Student: The target is a bacterial SnoaL-like domain-containing protein: MDGTHEGIVQAFRSRGFRPVYETSAITILTHPDHPGVEVRVGTVYVVIERDGREIYRIHHDRFDMAEALRRLGDPTTSPSSGTAESGEYT

The starting binder is an antibody Fv: VH: EVQLVESGGGLVQPGGSLRLSCAASGFSVTDYNIHWVRQAPGKGLEWVASINAKSGSTYYADSVKGRFTISADTSKNTAYLQMNSLRAEDTAVYYCARLGFIGDIIIGFDYWGQGTLVTVSS VL: DIQMTQSPSSLSASVGDRVTITCRASQSVSNDLAWYQQKPGKAPKLLIYSASSLQSGVPSRFSGSRSGTDFTLTISSLQPEDFATYYCQQLSFLRSPQFTFGQGTKVEIK

Co-folded model of the target and the binder:
Amino acid sequence: MDGTHEGIVQAFRSRGFRPVYETSAITILTHPDHPGVEVRVGTVYVVIERDGREIYRIHHDRFDMAEALRRLGDPTTSPSSGTAESGEYT
Amino acid sequence: EVQLVESGGGLVQPGGSLRLSCAASGFSVTDYNIHWVRQAPGKGLEWVASINAKSGSTYYADSVKGRFTISADTSKNTAYLQMNSLRAEDTAVYYCARLGFIGDIIIGFDYWGQGTLVTVSS
Amino acid sequence: DIQMTQSPSSLSASVGDRVTITCRASQSVSNDLAWYQQKPGKAPKLLIYSASSLQSGVPSRFSGSRSGTDFTLTISSLQPEDFATYYCQQLSFLRSPQFTFGQGTKVEIK
Repeated sequence: MDGTHEGIVQAFRSRGFRPVYETSAITILTHPDHPGVEVRVGTVYVVIERDGREIYRIHHDRFDMAEALRRLGDPTTSPSSGTAESGEYT
Repeated sequence: EVQLVESGGGLVQPGGSLRLSCAASGFSVTDYNIHWVRQAPGKGLEWVASINAKSGSTYYADSVKGRFTISADTSKNTAYLQMNSLRAEDTAVYYCARLGFIGDIIIGFDYWGQGTLVTVSS
Repeated sequence: DIQMTQSPSSLSASVGDRVTITCRASQSVSNDLAWYQQKPGKAPKLLIYSASSLQSGVPSRFSGSRSGTDFTLTISSLQPEDFATYYCQQLSFLRSPQFTFGQGTKVEIK
């Protein structure tokens, strides 16, 4: 897997997503605060599904973490607004 | 031609150990996750374990955690299942299979070996 | 953990019959479901992936569909080589990977 794939996976991990399965081409991540959401980081695309419906699909070259989070319904998750997340972690 | 060939099955006593091999050809085990799936006589299919040989990540069914270890030797293009503390309910035909994908879609087990029989009996 | 329940456990049919096999997931698995055919003494063969997509080399009389957590394998006109046992398998990763199979459906000649 190239550095773009790893960088995208790390972006999701930094927001509390955890890898639950991986192949040579695909990393699959979930988050306890987003039940029913499955993030699939492939070789070309990032795909996010909720309850079996695709809510986001983007090429690696155009991937934007803030847009992915908006599609998940979390408008306050930009890097500059991360204070709320840090205040909850003990 | 994609092939998987299991070996190492046999008769073993409860509490014993056995190591299965899955020799792959026609693809690299670093490109496709290798799985073990078992089928007890007259019963259905049960997933056992998975390995990503490139990263070394491993995954196990609850029924075998702590007793079975999946591994791979990429220089031999071969996966292994080390089975310890064997029980009668581990008696089954053991298949190795690869997890296929098309682009970013995981499709299921597209190639299987012929299976190797493990019998756990006194 | 996700349970996969197949029905019926067995059925008898004649060549030319339309055969329908159902698999129900205990919770949503998206479209992450595969169907396999297994003949006695042989390894399973992948028929359908992603609930409804036909694997390469599989005859078009096989089809798959989804309605919520209910999945259906249909054989539009049963052929002599279709007498086998069929399994569904879920491939969802919403928790740890489980790769859970249904218990199987044996299709027998009438």

Where does it sit?

Tutor: Over target residues Y21 to I26, reaching toward R40 and E49. Both antibody chains surround Y21, while heavy-chain serines hydrogen-bond to E22. H: and L: mark heavy and light residues, numbered sequentially along each chain; unprefixed residues are the target's. All structures and binding outcomes here are computed, not measured.

Student: Would H:D104K/L:F99Y be a gain or a loss?

Tutor: A large predicted loss. In CDR-H3, H:D104 hydrogen-bonds to R40 and the backbone of T43 and Y45; in CDR-L3, L:F99 rests against Y21. The variant has no reliable pose. Lysine near R40 might be repelled, but either substitution could be responsible.

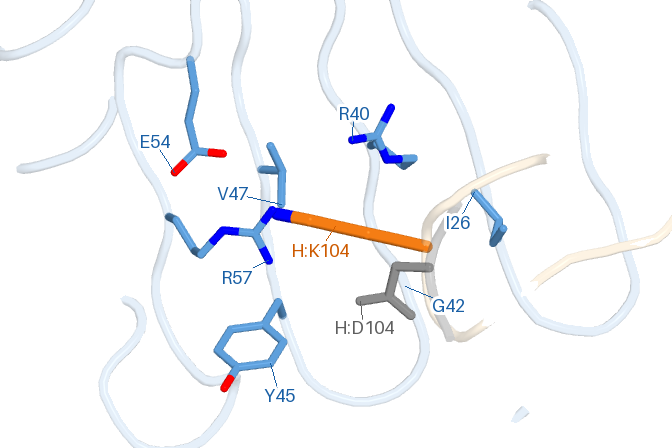
H:D104K overlaid on the earlier pose near R40 and Y45, with old side chains gray, new ones orange and target residues blue. Each close-up shows one of several predicted models, with close polar atoms joined by dashes; the text follows the consensus of the predictions, so the two can differ.

Student: Up, down, or flat: how does H:G103L affect binding?

Tutor: Up, by prediction, making it the running best. The CDR-H3 glycine only brushes I26, whereas leucine lies against V44, plausibly burying more hydrophobic surface. H:F101 adds contact with T23 and I26, and H:D104 trades its bonds to the T43 and Y45 backbone for a salt bridge with R40.

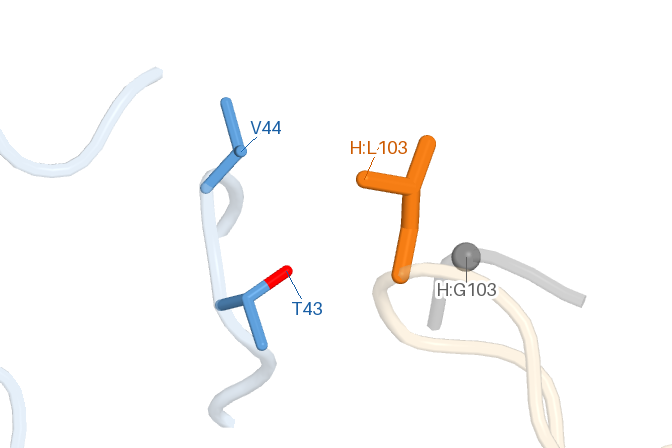
H:G103L beside T43 and V44.

Student: Is H:S57Y/L:P97L affinity-enhancing, affinity-reducing, or neutral?

Tutor: Strongly affinity-reducing in the model. In CDR-H2, tyrosine touches P19 and E22 but lacks the serine's hydrogen bond to E22, and H:S55 loses its own. In CDR-L3, leucine adds V20 to proline's Y21 contact. The extra bulk seems a poor exchange for those bonds.

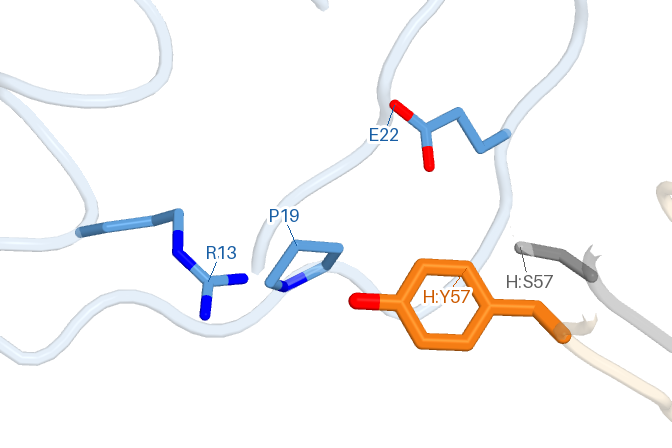
H:S57Y with R13, P19 and E22.

Student: Would H:Y59P hurt how the binder sticks?

Tutor: Yes, it's predicted to hurt badly, leaving no dependable pose. This CDR-H2 tyrosine leans on Y21 and hydrogen-bonds to the E22 backbone. Proline has neither its reach nor its hydroxyl, and may also distort the strand.

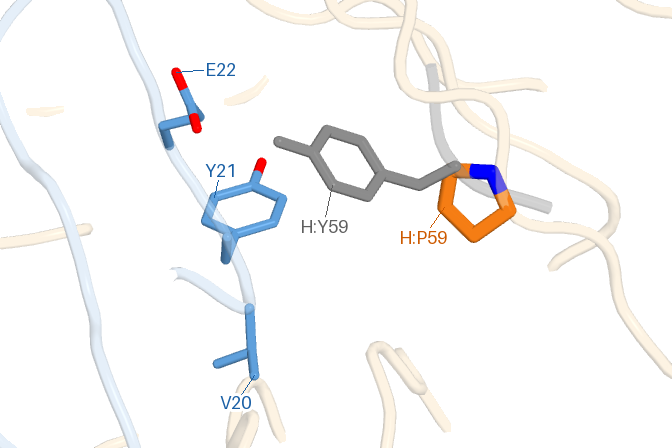
H:Y59P near V20, Y21 and E22.

Student: What affinity change is expected for H:S57W/L:S30F?

Tutor: A decrease. Tryptophan merely grazes V20 and E22, and both serine bonds to E22 disappear again. In CDR-L1, phenylalanine stays against G52 but replaces a hydrogen bond to E49 with simple contact. Both acids lose polar partners, which may explain the cost.

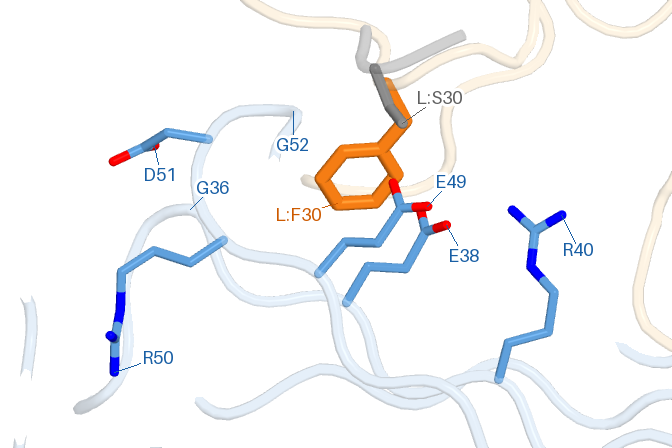
L:S30F near E49, D51 and G52.

Student: If H:S57H/L:P97M were the only difference from the running best, would binding remain the same?

Tutor: No, it's predicted to fall sharply. Histidine hardly reaches E22, methionine contacts V20 and Y21, and H:S50 loses its bond to Y21, as it does alongside L:P97L. Larger residues may fit poorly at these positions, though neither is changed alone.

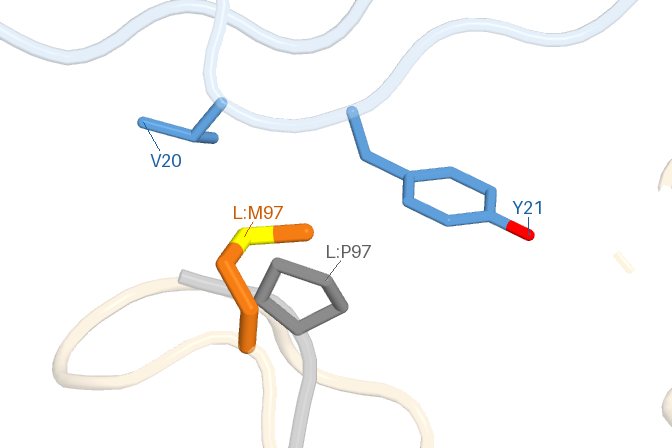
L:P97M beside V20 and Y21.

Student: Would H:D31S/H:N52L/H:L99E be a gain or a loss?

Tutor: A predicted gain, and all three carry forward. In CDR-H1, H:S31 retains the backbone bond to S24. In CDR-H2, H:L52 exchanges bonds to the E22 and T23 backbone for contact with Y21 and E22. In CDR-H3, H:E99 keeps leucine's contact with Y21 and adds a hydrogen bond, while H:H35 and H:S50 lose theirs. Glutamate is a good acceptor for a tyrosine hydroxyl. H:K54 also gains a salt bridge to E6, but this variant cannot apportion the credit.

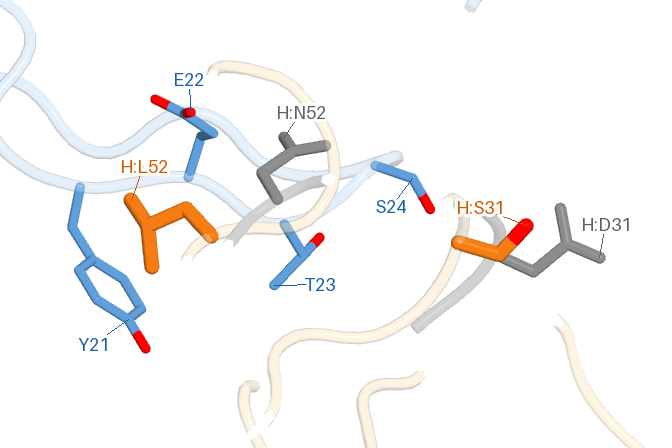
H:N52L and H:D31S along Y21 to S24.

Student: Up, down, or flat for H:N33H?

Tutor: Down, the prediction says. Histidine preserves this CDR-H1 asparagine's bonds to Y21 and the E22 backbone, and presses against Y21 too. However, H:L52 leaves Y21 and H:K54 loses E6, suggesting that the ring displaces its neighbors.

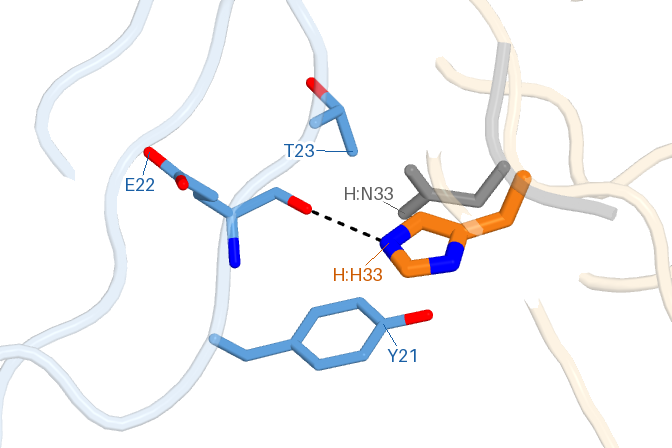
H:N33H with Y21, E22 and T23.

Student: How would you classify H:I105L?

Tutor: As predicted neutral, so isoleucine stays. It only skims I26, and leucine only skims I26 and R40. This CDR-H3 position seems too peripheral for a change of branching to matter.

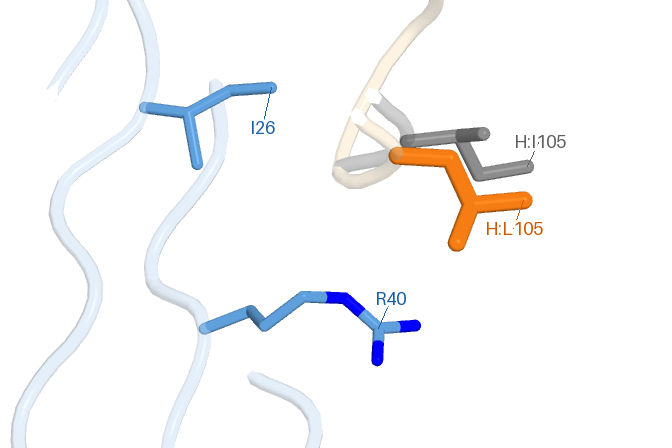
H:I105L near I26 and R40.

Student: Would H:F101S/H:I105M hurt?

Tutor: Yes, severely in the model, with no trustworthy pose. The H:F101 ring covers T23, A25 and I26, which serine is too small to do. Since H:I105 makes so little contact, the missing ring is the likelier cause.

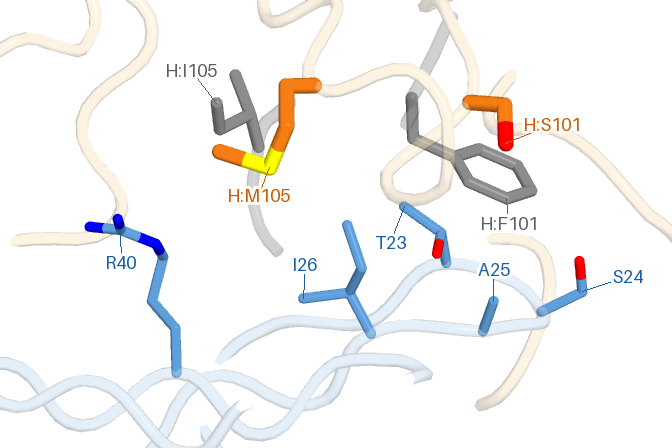
H:F101S/H:I105M overlaid on the earlier pose, near T23 to I26 and R40.

Student: What is the expected affinity change for H:N33S/H:F101Y/L:V29S?

Tutor: A decrease. H:S33 loses asparagine's bonds to Y21 and E22, perhaps because it is too short. H:Y101 keeps T23 but releases A25 and I26, and the salt bridge to E6 goes. In CDR-L1, serine remains as marginal to D51 and G52 as valine.

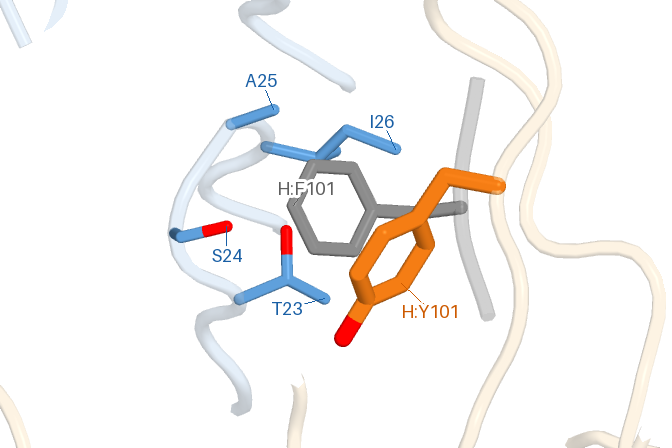
H:F101Y beside T23 to I26.

Student: With only H:I106L/L:S96R changed, would binding remain the same?

Tutor: No, it's predicted to increase, and this becomes the running best. In CDR-H3, leucine keeps Y21 and swaps T23 for I28, a more hydrophobic partner. L:L91 joins in at Y21, and H:L103 forms a backbone bond with T43. In CDR-L3, neither serine nor arginine touches the target consistently, so the contacts point to leucine without excluding an indirect role for arginine.

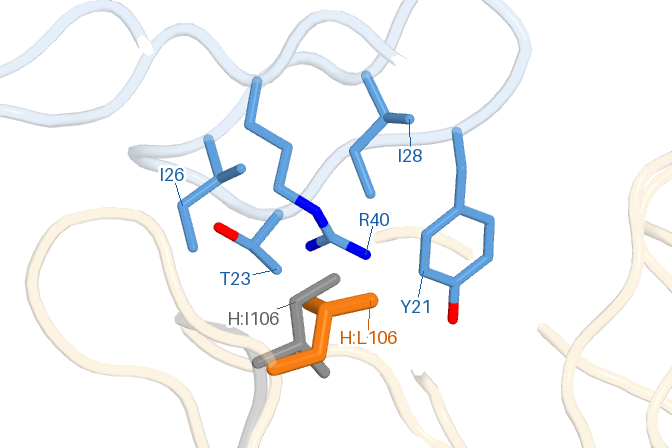
H:I106L among Y21, T23, I26 and I28.

Student: Is H:E99D/L:N31R a gain or a loss?

Tutor: A predicted loss. The shorter aspartate still hydrogen-bonds to Y21 but no longer nestles against it, and H:L106 loses I28. In CDR-L1, arginine trades asparagine's G52 contact for salt bridges with E49 and E54, but comes near the positive R57. Looser packing or repulsion could outweigh those bridges.

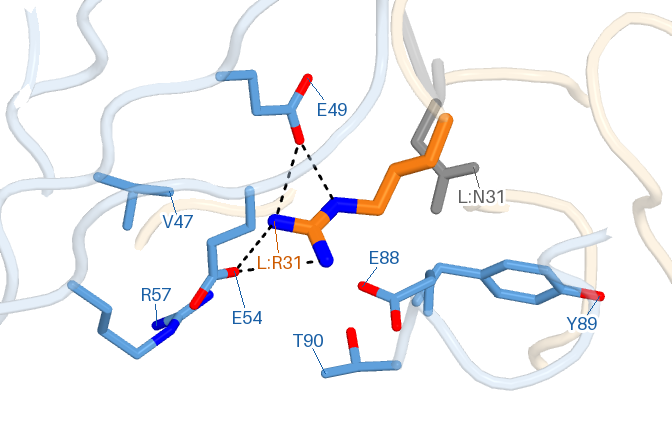
L:N31R near E49, E54 and R57, with the old binder overlaid on the new pose.

Student: Up, down, or flat for H:F101Y/H:D104F?

Tutor: Flat by prediction, so neither is kept. This time H:Y101 holds T23, A25 and I26 and adds a bond to S24. H:D104, which by now touches V47 and pairs with R57, gives way to a ring against R40, Y45, V47, R57 and Y89. The broader contact may just offset losing that salt bridge and the H:L103 bond to T43.

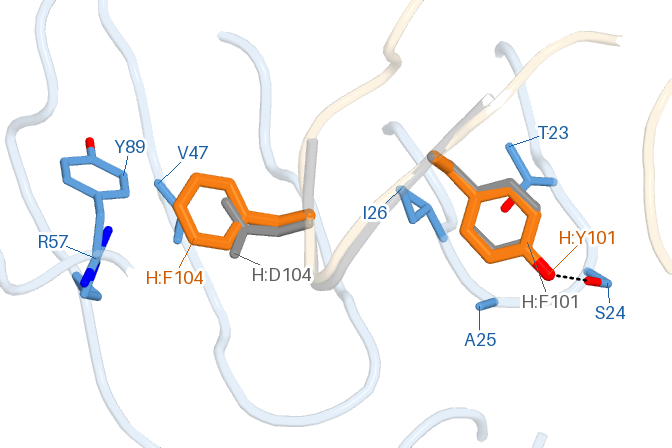
H:D104F and H:F101Y with T23 to I26, V47, R57 and Y89.

Student: Is H:E99G/H:F101I/L:S28I enhancing, reducing, or neutral?

Tutor: Predicted to reduce affinity greatly, with no credible pose. The substitutions remove the glutamate that holds Y21, the ring over T23, A25 and I26, and a CDR-L1 hydroxyl bonded to D51. Any of those could matter.

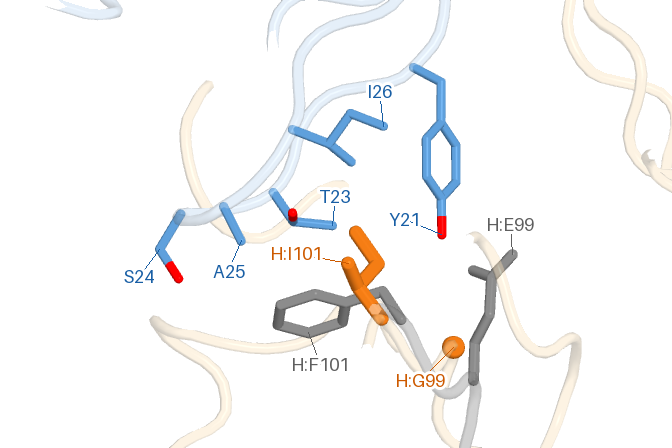
H:F101I and H:E99G near Y21 and T23 to I26.

Student: Would H:Y59R/H:L103K hurt?

Tutor: Yes, it's predicted to hurt a lot. H:Y59 now only grazes V20, and arginine gains a bond to that backbone. But lysine gives up leucine's hold on V44 and T43, scarcely reaching I26, while H:D104 loses V47 and R57. A charge probably suits the V44 patch poorly, though arginine may share the blame.

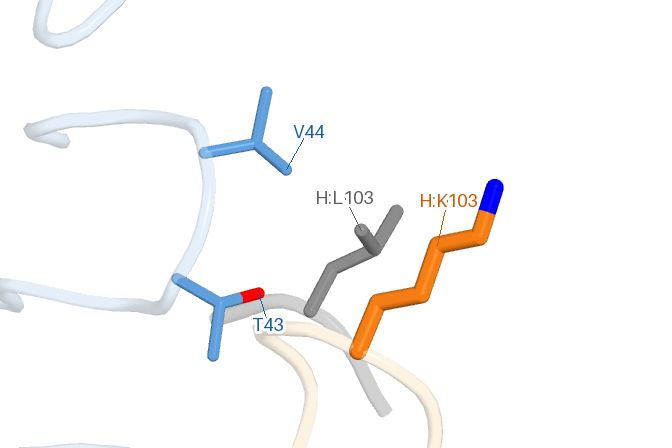
H:L103K with T43 and V44.

Student: What affinity change is expected for H:H35L/H:S55H/L:F93Y?

Tutor: A large decrease, with a shifted pose. H:L35 loses histidine's faint CDR-H1 contact with Y21. H:H55 still bonds to E22, though no longer through its own backbone. In CDR-L3, phenylalanine lies against V20, Y21, I28 and E38, whereas tyrosine only brushes E38. Its hydroxyl may be unwelcome there, but the shift obscures the cause.

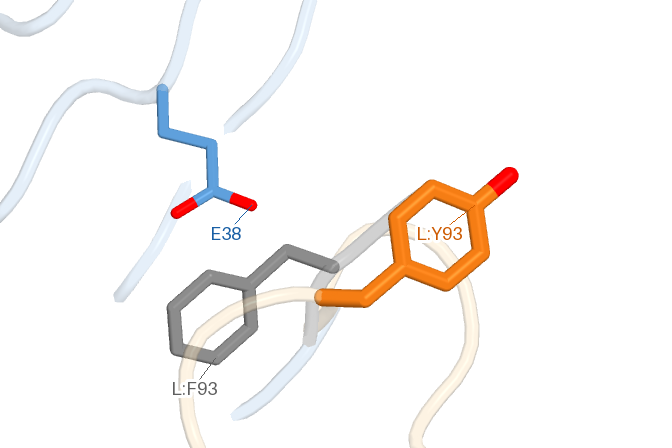
L:F93Y near E38, with the old binder overlaid on the new pose.

Student: If H:L52N were the only difference, would binding remain the same?

Tutor: No, it's predicted to decrease. Asparagine regains its bonds to the E22 and T23 backbone, but leucine's contact with Y21 goes, as does the H:K54 bridge to E6. This isolated reversal supports leucine, perhaps because it both covers Y21 and positions the loop.

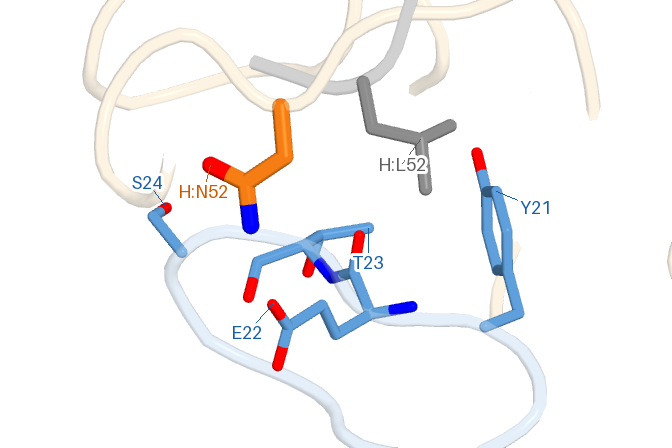
H:L52N along Y21 to S24.

Student: Which design comes out best overall?

Tutor: The one carrying H:D31S/H:N52L/H:L99E/H:G103L/H:I106L/L:S96R, with a confident modelled interface and far better predicted binding than the start: VH: EVQLVESGGGLVQPGGSLRLSCAASGFSVTSYNIHWVRQAPGKGLEWVASILAKSGSTYYADSVKGRFTISADTSKNTAYLQMNSLRAEDTAVYYCAREGFILDILIGFDYWGQGTLVTVSS VL: DIQMTQSPSSLSASVGDRVTITCRASQSVSNDLAWYQQKPGKAPKLLIYSASSLQSGVPSRFSGSRSGTDFTLTISSLQPEDFATYYCQQLSFLRRPQFTFGQGTKVEIK

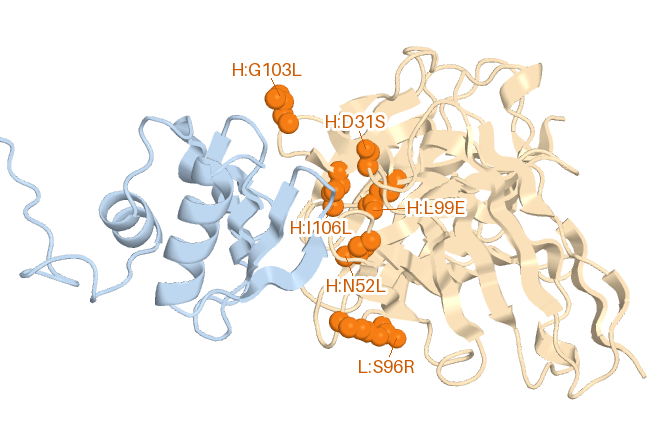
The final complex, target pale blue and binder pale orange, with side chains that differ from the start as orange spheres.

Student: What does this target want from a binder?

Tutor: The predictions favor enclosing Y21 with hydrophobic side chains, from H:L52, H:L106, L:L91, L:F93, L:P97 and L:F99, while H:N33 and H:E99 supply hydrogen bonds. They favor small polar residues near E22, as with H:S55 and H:S57, an aromatic at H:101 over T23 to I26, and leucine at H:103 against V44. H:K54 pairs with E6 and H:D104 with R57, although phenylalanine at H:104 seems tolerated alongside H:Y101.

They argue against H:Y59P, H:N33H and H:L52N individually. With less certainty, since the substitutions come in groups, they disfavor bulk at H:57 or L:97, shortening H:99, removing the H:101 ring, and lysine at H:103 or H:104.